# Binding a Charged Strand and a Greasy Helix: Worked Problems in Nanobody Design

The target is an N-acetyltransferase domain-containing protein from Acidobacteriaceae, and the binder is a nanobody. Every structure and binding effect below is calculated, not measured, and only experiments could confirm it.

Target sequence: MMNNDPSQKLMGRFKIEREGQISYLAYEIDGHKSISLLHTKVAPALRSRGIATELAQMAFEYAKENHLKVEIICPFVYHFLNKHPEYKPLVRTSSAYNPAASTNSR

Starting binder sequence: QVQLVESGGGLVQAGGSLRLSCVVSGSSIRFSRLGWYRQAPGKQRELVAAIDFFGSTEYVDSVKGRFTISKDNAKKTVYLQMNSLKPEDTADYFCNLDSLVGDAPPVWGQGTQVTVSS

Here is the predicted structure of the unmutated complex.
Amino acid sequence: MMNNDPSQKLMGRFKIEREGQISYLAYEIDGHKSISLLHTKVAPALRSRGIATELAQMAFEYAKENHLKVEIICPFVYHFLNKHPEYKPLVRTSSAYNPAASTNSR
Amino acid sequence: QVQLVESGGGLVQAGGSLRLSCVVSGSSIRFSRLGWYRQAPGKQRELVAAIDFFGSTEYVDSVKGRFTISKDNAKKTVYLQMNSLKPEDTADYFCNLDSLVGDAPPVWGQGTQVTVSS
């Protein structure tokens, strides 16, 4: 029963393989139906090719399909959200700000 | 609990066509890299075609222009349209699912035989 593990945290990665190189966006899924998007690693050879944007897009589409609320930890995902406001309803209100800057920007 | 079942193989004359299907149960296919591989007797299994979440496709050179991979996320099905078949295409064809989410190992189907007679 999935509901019998509400405290279970599932660690994993969203992955893209291109030209034999793997890039990823690390996540943690809380059994309370939320997903935290932790950090992005793009293979050095693939930088500046939009791979991080693709990883973020896949993560938000996954969260939408699986009815997960999104918590943004990764700074790149925050910037992605600003350019893709259609995903804002999936995000907790506190995660809509850059976590490093949200309280310090005043 | 994820299972892949191939169908559509058979005997066909050179120059003919076949359409393979792979039905996936126990998982969505949207967040996966789906592939068709083939293995002829005495040879290693080789990638034939793959398609991912973004619709990006990959083909082995020997099938480019003749084979087309596609998918239907709603039906959890991946297809291989094989046109202009040649005797060298004779092999067992296997469906493969490699999740783009998490770290689960790839899942394989049982295979479907394609035999192309000259």
């Amino acid at each position: 029963m999935m509901n019998n593990d509400p405290s279970q945290k599932l660690m994993g990665r969203f992955k893209i393989e291109r030209e034999g190189q793997i890039s990823y966006l690390a996540y943690e899924i809380d059994g309370h139906k939320s997903i935290s998007l932790l950090h992005t690693k793009v293979a050095p050879a693939l930088r500046s090719r939009g791979i991080a944007t693709e990883l973020a897009q896949m993560a938000f589409e996954y969260a939408k399909e699986n009815h997960l609320k999104v918590e943004i930890i990764c700074p790149f995902v925050y910037h992605f959200l600003n350019k893709h406001p259609e995903y804002k309803p999936l995000v907790r209100t506190s995660s809509a700000y850059n976590p490093a800057a949200s309280t310090n920007s005043r | 609990q994820v299972q892949l079942v191939e169908s559509g193989g058979g005997l066909v004359q050179a120059g003919g066509s076949l359409r393979l299907s792979c039905v996936v149960s126990g998982s969505s296919i949207r967040f996966s890299r789906l592939g068709w591989y083939r293995q002829a007797p005495g040879k290693q299994r080789e990638l034939v075609a793959a398609i991912d979440f973004f619709g990006s496709t990959e083909y082995v050179d020997s099938v480019k222009g003749r084979f087309t991979i596609s998918k239907d996320n709603a039906k959890k099905t991946v297809y291989l349209q094989m046109n202009s078949l040649k005797p060298e295409d004779t092999a067992d064809y296997f469906c493969n699912l490699d999740s783009l989410v998490g770290d689960a190992p790839p899942v394989w189907g049982q295979g479907t035989q394609v035999t192309v007679s000259s």

The site sets a mixed chemical problem. One part is a set of strands where charged residues (Arg13, Lys15, Glu17, Arg18) sit among greasy or aromatic ones (Phe14, Ile16, Tyr27). The other is a helix that offers Met58 and Tyr62 among the acids Glu54, Glu61 and Glu65. A binder has to cover the greasy patches while giving each charge a suitable partner.

In the starting model, the binder's first loop (CDR1) places Arg30 against target Glu61 and Glu65, and Phe31 over Met58, Glu61, Tyr62 and Glu65. In the second loop (CDR2), Asp52 pairs with target Arg18, Phe53 touches Met58 and Glu61, and Phe54 covers Ile16 and Glu54. The third loop (CDR3) runs beside the strands: Leu100 and Gly102 make backbone hydrogen bonds there, Val101 sits among Phe14, Tyr27 and Tyr62, and Asp103 pairs with Arg13. This starting design is the first baseline, and a candidate replaces it only if it is predicted to bind better.

## 1. G102P

Gly102 lies in CDR3, beside the target's strands. What happens when it becomes proline?

Prediction: The edit is strongly harmful, and the baseline stays. Gly102 makes backbone hydrogen bonds to target Arg13 and Lys15. The candidate yields no reliable model of the complex, so its new contacts cannot be read. Proline is bulkier and more rigid than glycine, which may not suit this stretch.

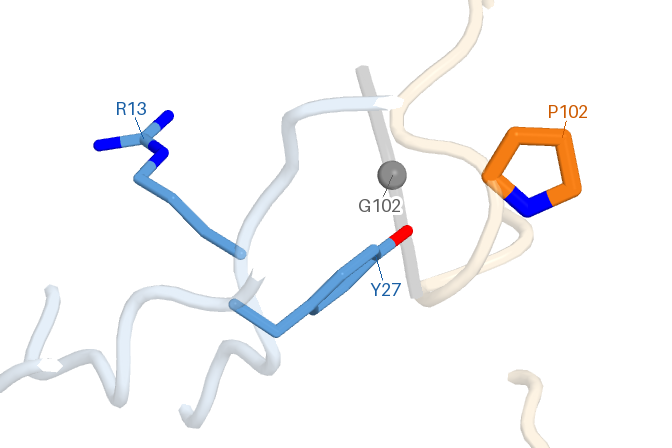
G102P laid onto the earlier design's pose, with the old side chain gray, the new one orange, and target residues Arg13 and Tyr27 blue. Throughout, dashed lines are the polar contacts of just the one model drawn; the description keeps to bonds found in a majority of the models.

## 2. L100I

Leu100, also in CDR3, changes to isoleucine, a side chain of the same size and greasiness but a different shape. Does the swap matter?

Prediction: It is a far poorer predicted binder, so the baseline is unchanged. Yet Ile100 keeps both the backbone hydrogen bonding with target Lys15 and the contact with Met58. Elsewhere, Phe31 loses Met58 and Gly102 loses its bond to Lys15, while Phe54 gains Met58 and Asp98 pairs with Lys15. These mixed shifts do not account for so large a drop.

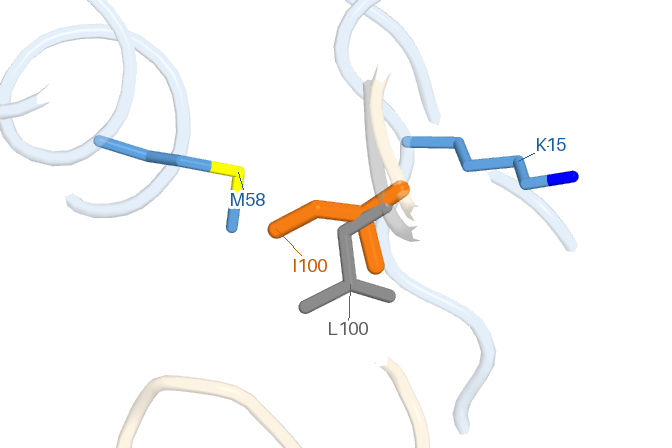
L100I, with target residues Lys15 and Met58.

## 3. D98R

Asp98 sits near the start of CDR3. What does reversing its charge, to arginine, do?

Prediction: The edit is helpful, and this candidate becomes the new baseline. Asp98 has no steady contact with the target, and Arg98 only just reaches target Glu17. A positive charge near that acid is a plausible source of the gain, but so faint a contact leaves the explanation tentative.

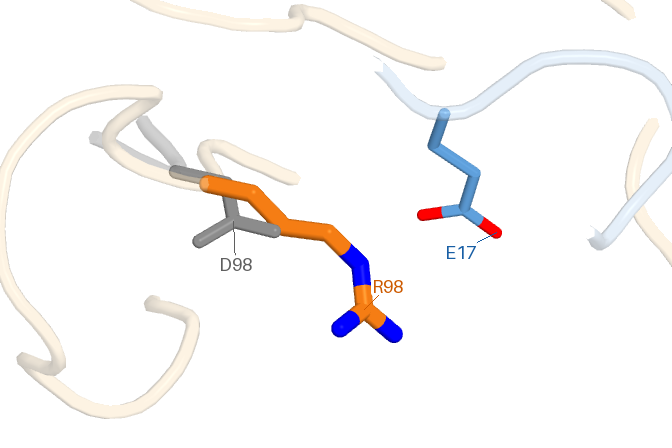
D98R, with target residue Glu17.

## 4. V101M

Val101 is a small greasy residue in CDR3. Can the longer methionine take its place?

Prediction: The candidate is a poorer predicted binder, and the D98R baseline is kept. Met101 still touches target Phe14, Tyr27 and Tyr62, just as valine does. The losses lie elsewhere: Phe54 no longer reaches Ile16, and Gly102 gives up a backbone hydrogen bond to Tyr27. Arg30 gains some contact with Glu61. Perhaps the longer side chain fits less comfortably and disturbs its neighbors.

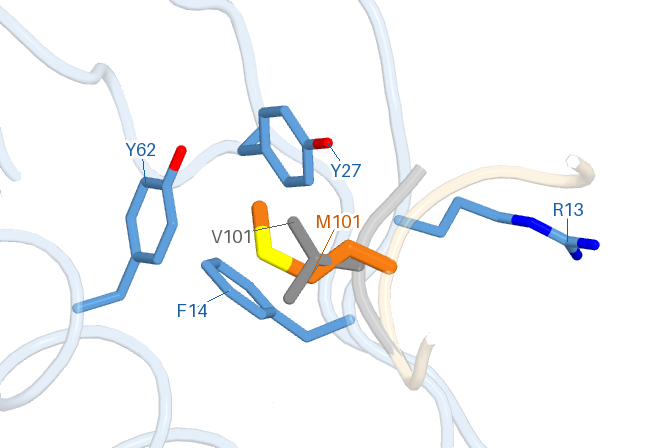
V101M, with target residues Arg13, Phe14, Tyr27 and Tyr62.

## 5. D52S

Asp52 is an acid in CDR2. Will serine, smaller and uncharged, do instead?

Prediction: No; the edit is severely harmful, and the baseline does not move. Asp52 forms a salt bridge with target Arg18, whereas Ser52 has no steady contact at all. Gly102 also loses its backbone hydrogen bond to Tyr27. The likeliest reason is that Arg18 is left without its opposite charge.

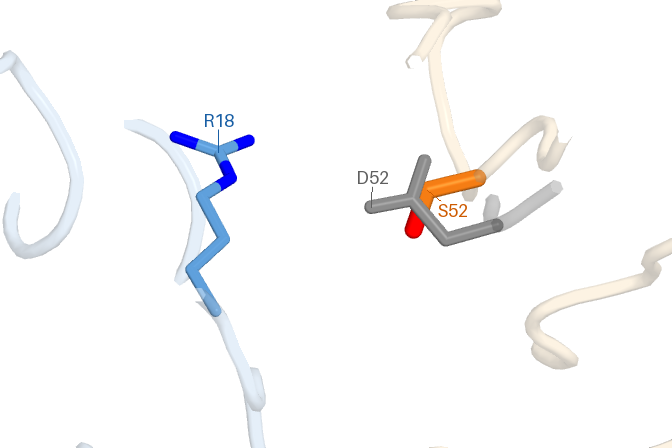
D52S, with target residue Arg18.

## 6. F54Y

Phe54 is in CDR2. What does tyrosine, which adds one hydroxyl group to the same ring, change?

Prediction: This is a poorer predicted binder, so the baseline holds. Phe54 covers target Ile16, Glu54 and Met58; Tyr54 keeps Glu54 and picks up Gln57, but loses both greasy partners. Arg30 gains contact with Glu61, while Asp52 ends up close to Glu54, a like charge. The added polarity probably suits the greasy part of this patch less well.

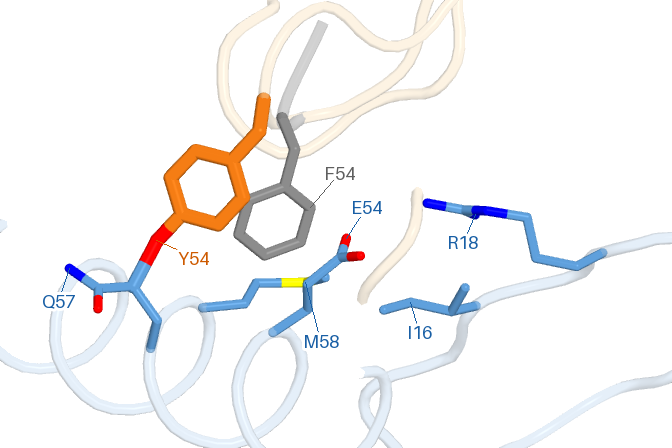
F54Y, with target residues Ile16, Arg18, Glu54, Gln57 and Met58.

## 7. S56T

Ser56, in CDR2, becomes threonine, which keeps the hydroxyl and adds a methyl group. Is that enough to register?

Prediction: Yes, the edit is helpful, and the candidate becomes the baseline, now carrying D98R and S56T. Ser56 makes only marginal contact with target Arg18. Thr56 rests against it and forms a hydrogen bond with it. The extra bulk likely helps to fill space beside the arginine.

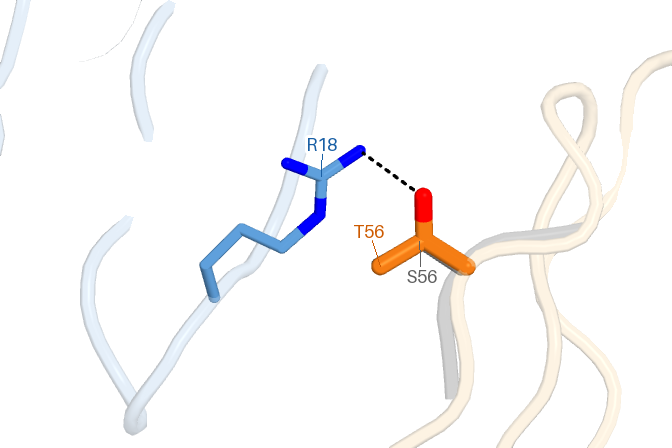
S56T, with target residue Arg18.

## 8. F31L

Phe31 is an aromatic residue in CDR1. Can leucine, greasy but smaller and without a ring, replace it?

Prediction: The edit is very harmful, and the baseline remains. Phe31 touches target Met58, Glu61, Tyr62 and Glu65; Leu31 keeps all but Met58. Losses spread further, as Arg33 drops its salt bridge with Glu17 and Glu58 its contact with Arg18. New contacts from Arg30 to Glu61 and from Asp103 to Lys15 do not make up for them. The smaller side chain probably covers the helix less fully.

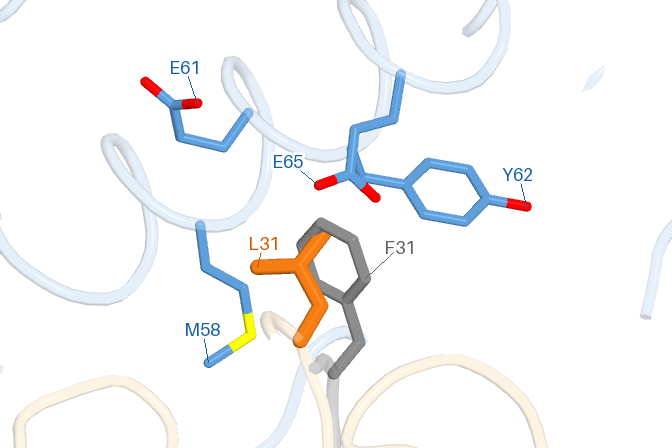
F31L, with target residues Met58, Glu61, Tyr62 and Glu65.

## 9. D103Y

Asp103 lies toward the far end of CDR3. What if this acid becomes the large, aromatic tyrosine?

Prediction: The edit is harmless but brings no gain, so the baseline is retained. Asp103 has a salt bridge with target Arg13. Tyr103 gives that up and instead lies against Gly12 and Arg13. Contact over a larger surface may roughly offset the lost charge pair.

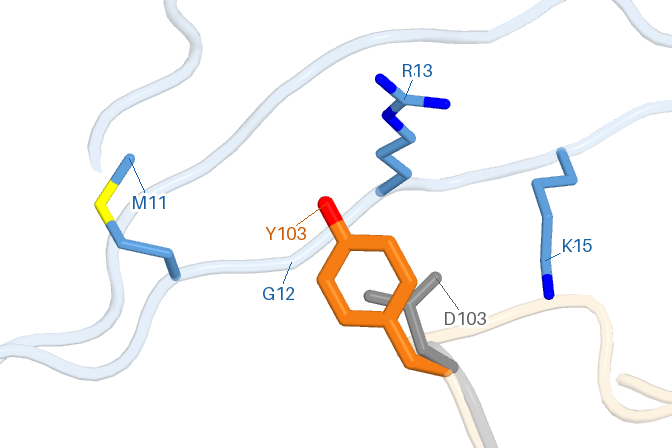
D103Y, with target residues Met11, Gly12, Arg13 and Lys15.

## 10. S99D

Ser99 is in CDR3. Does adding a negative charge here, with aspartate, pay off?

Prediction: It makes next to no difference, and the baseline stands. Serine and aspartate alike come only marginally near target Lys15. Around them, Gly102 loses backbone hydrogen bonds to Arg13 and Tyr27, and Val101 gains one to Tyr27. On contacts alone a loss might be expected, so they do not explain the even result.

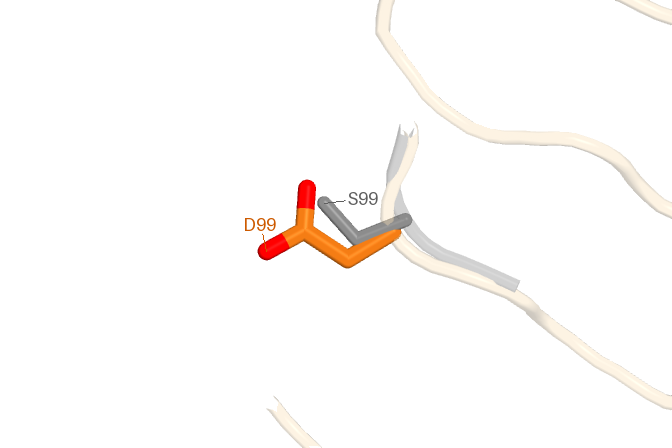
S99D, with no target residue close enough to be drawn.

## 11. D52F

Position 52 is tried again, this time with phenylalanine, large and greasy. How does it fare?

Prediction: It is a far poorer predicted binder, and the baseline is kept. The salt bridge from Asp52 to target Arg18 disappears, and Phe52 finds no steady contact to replace it. Arg33 also loses its salt bridge with Glu17, and Phe54 its contact with Ile16, though Asp103 gains a pairing with Lys15. Bulk does not appear to stand in for charge here.

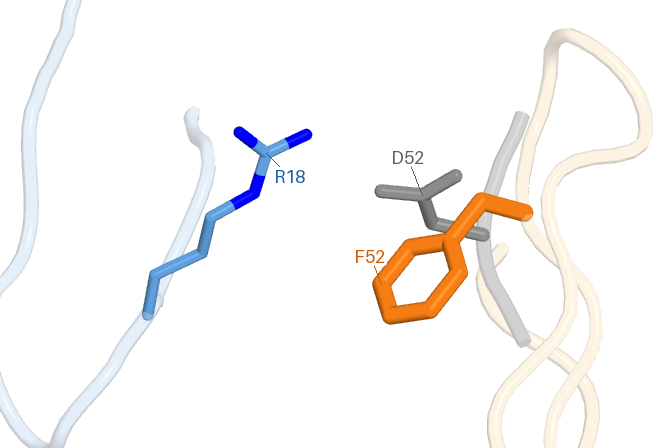
D52F, with target residue Arg18.

## 12. F54Y

The tyrosine edit at position 54 returns, now on a baseline that has Thr56 nearby. Does the new setting change the answer?

Prediction: No, the edit is again harmful, and the baseline is not replaced. In this setting Phe54 touches target Ile16, Glu54 and Gln57, and Tyr54 keeps only Glu54. Arg33 gains a hydrogen bond to the backbone of Glu17, which does not rescue the candidate. As before, the extra polar group seems a poor match for this patch.

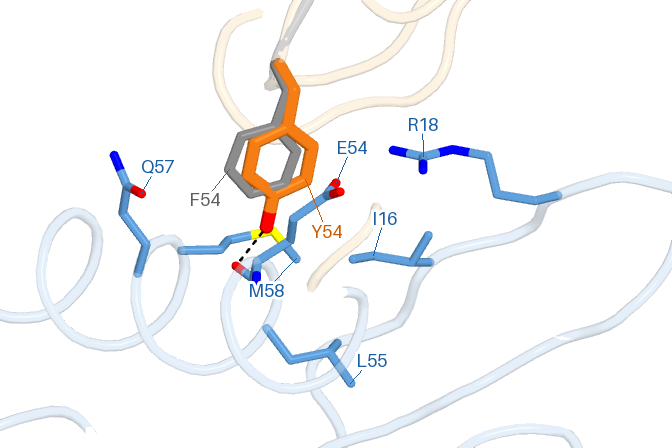
F54Y on the later baseline, with target residues Ile16, Arg18, Glu54, Leu55, Gln57 and Met58.

## 13. F31N

What if Phe31 becomes asparagine, which is small and polar?

Prediction: The edit is severely harmful, so the baseline persists. Phe31's contacts with target Met58, Glu61, Tyr62 and Glu65 have no readable replacement, because the candidate gives no dependable model of the complex. Asparagine lacks both the size and the greasiness of phenylalanine, which probably matters here.

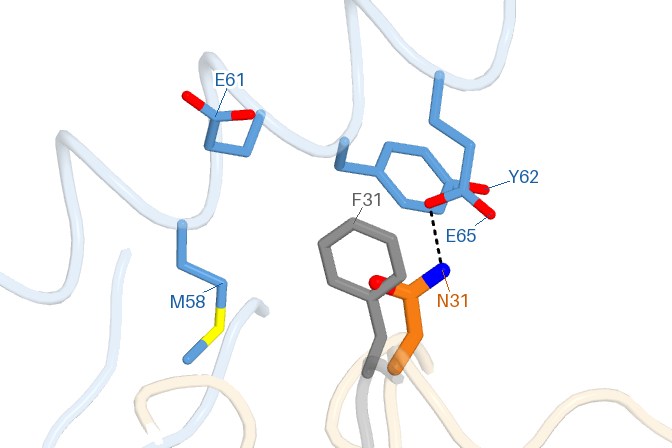
F31N, with target residues Met58, Glu61, Tyr62 and Glu65.

## 14. G102P

Proline at position 102 is tested again, on the baseline with Arg98 and Thr56. Is it tolerated now?

Prediction: It is not; this is a much poorer predicted binder, and the baseline survives. Gly102 makes backbone hydrogen bonds to target Arg13, Lys15 and Tyr27. Pro102 keeps none of them and has only slight contact with Leu10 and Tyr27. Leu100 also loses its backbone hydrogen bonding with Lys15, and Glu58 its contact with Arg18. The bulkier, stiffer residue may well disrupt the loop's pairing with the strand.

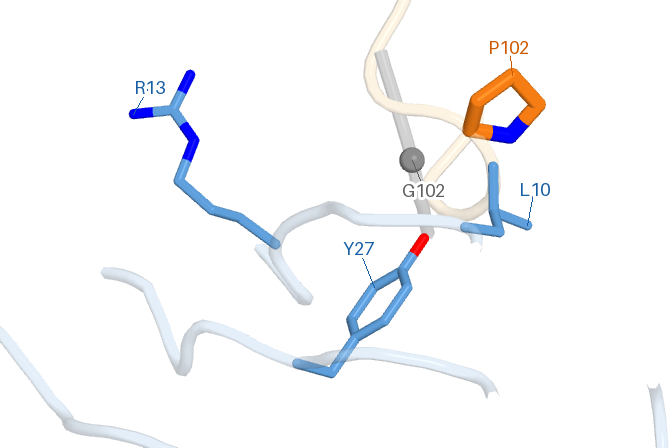
G102P on the later baseline, with target residues Leu10, Arg13 and Tyr27.

## 15. D52N

Asparagine is nearly the same size as aspartate but carries no charge. Can it serve at position 52?

Prediction: The edit is strongly harmful, and the baseline is unaltered. Asn52 has no steady contact, so target Arg18 loses its salt bridge. Arg33 also loses its pairing with Glu17, and Phe54 its contact with Ile16. Because size barely changes, this candidate points to the negative charge as the feature that matters.

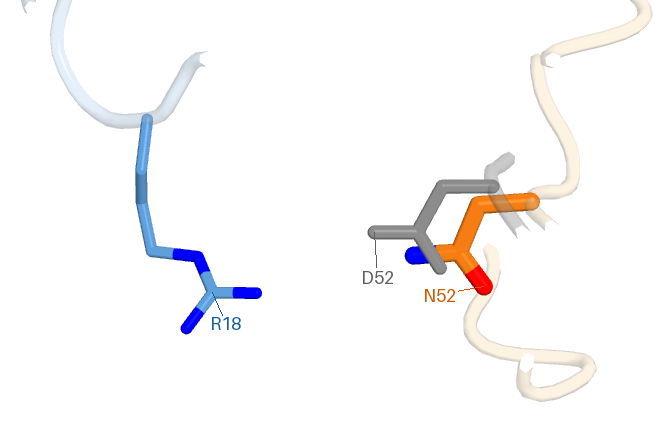
D52N, with target residue Arg18.

## 16. L100R

Leu100 becomes arginine, long and positively charged. Does CDR3 accept it?

Prediction: The candidate is a far poorer predicted binder, and the baseline stays in place. Arg100 keeps the backbone hydrogen bonding with target Lys15 and the contact with Met58, and adds Ile16. Meanwhile Arg33 loses its salt bridge with Glu17, Phe54 loses Ile16, and Asp52 sits near the like-charged Glu54. Asp103 gains a pairing with Lys15. Placing a positive charge so close to Lys15 is one likely problem.

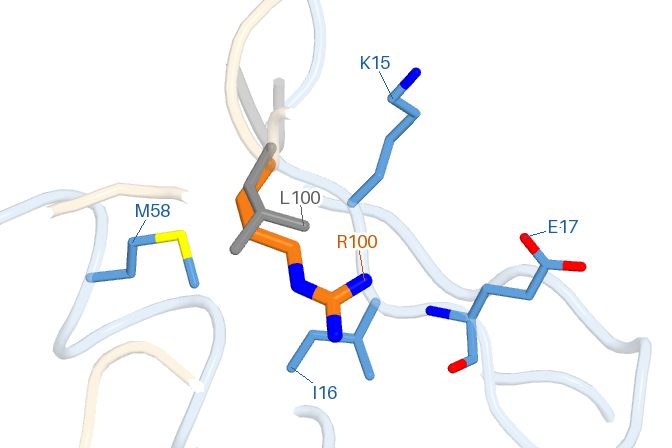
L100R, with target residues Lys15, Ile16, Glu17 and Met58.

## 17. L100Q

Glutamine at position 100 is polar like arginine but uncharged. What does it do?

Prediction: The edit is helpful, and the candidate becomes the baseline. Gln100 keeps the backbone hydrogen bonding with target Lys15 and the contact with Met58, and its side chain adds a hydrogen bond to the backbone of Lys15. That extra polar contact, made without adding charge, is the probable reason.

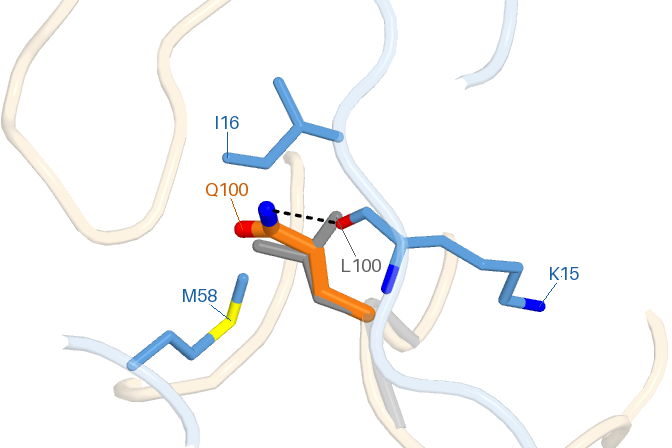
L100Q, with target residues Lys15, Ile16 and Met58.

## The best design and what this target wants

The best design combines D98R, S56T and L100Q, and is predicted to bind far better than the starting design.

Final binder sequence: QVQLVESGGGLVQAGGSLRLSCVVSGSSIRFSRLGWYRQAPGKQRELVAAIDFFGTTEYVDSVKGRFTISKDNAKKTVYLQMNSLKPEDTADYFCNLRSQVGDAPPVWGQGTQVTVSS

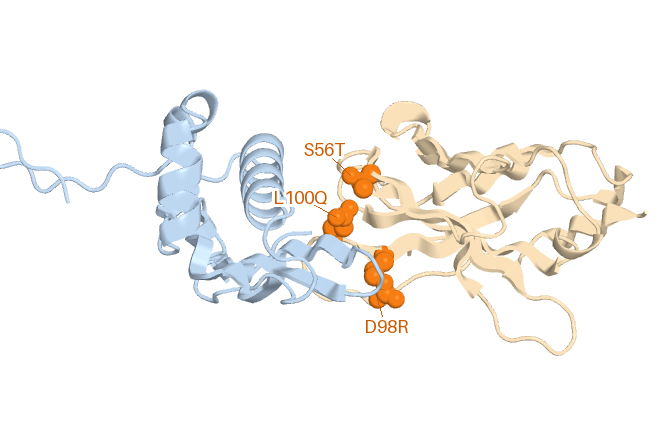
The whole final complex, with the target pale blue, the binder pale orange, and the side chains that differ from the start shown as orange spheres.

For this target, the predictions favor a binder that meets charge with charge and keeps its greasy contacts greasy. Position 52 needs a negative charge facing target Arg18: serine, asparagine and phenylalanine all fare badly there. Position 31 favors a large aromatic over the helix around Met58 and Tyr62, since neither leucine nor asparagine suffices. Position 54 favors phenylalanine over tyrosine on both baselines tested, and position 101 favors valine over methionine.

Position 102 should stay glycine rather than proline, which fares badly twice where the loop bonds to the strand. Position 100 favors an uncharged polar side chain that can reach the backbone of Lys15; glutamine does better than leucine, while isoleucine and arginine do much worse than leucine. Threonine at 56 is favored beside Arg18, perhaps mainly through contact, because its hydrogen bond is absent from the final model. Arginine at 98 is also favored, though its contact is too faint to say firmly why. Positions 99 and 103 tolerate the single edits tried there.

The things to avoid are removing the charge opposite Arg18, placing a positive charge at position 100 beside Lys15, shrinking the aromatic over the helix, and stiffening the loop at Gly102. Keeping a residue's own contacts is no guarantee either: L100I keeps them and still falls far behind.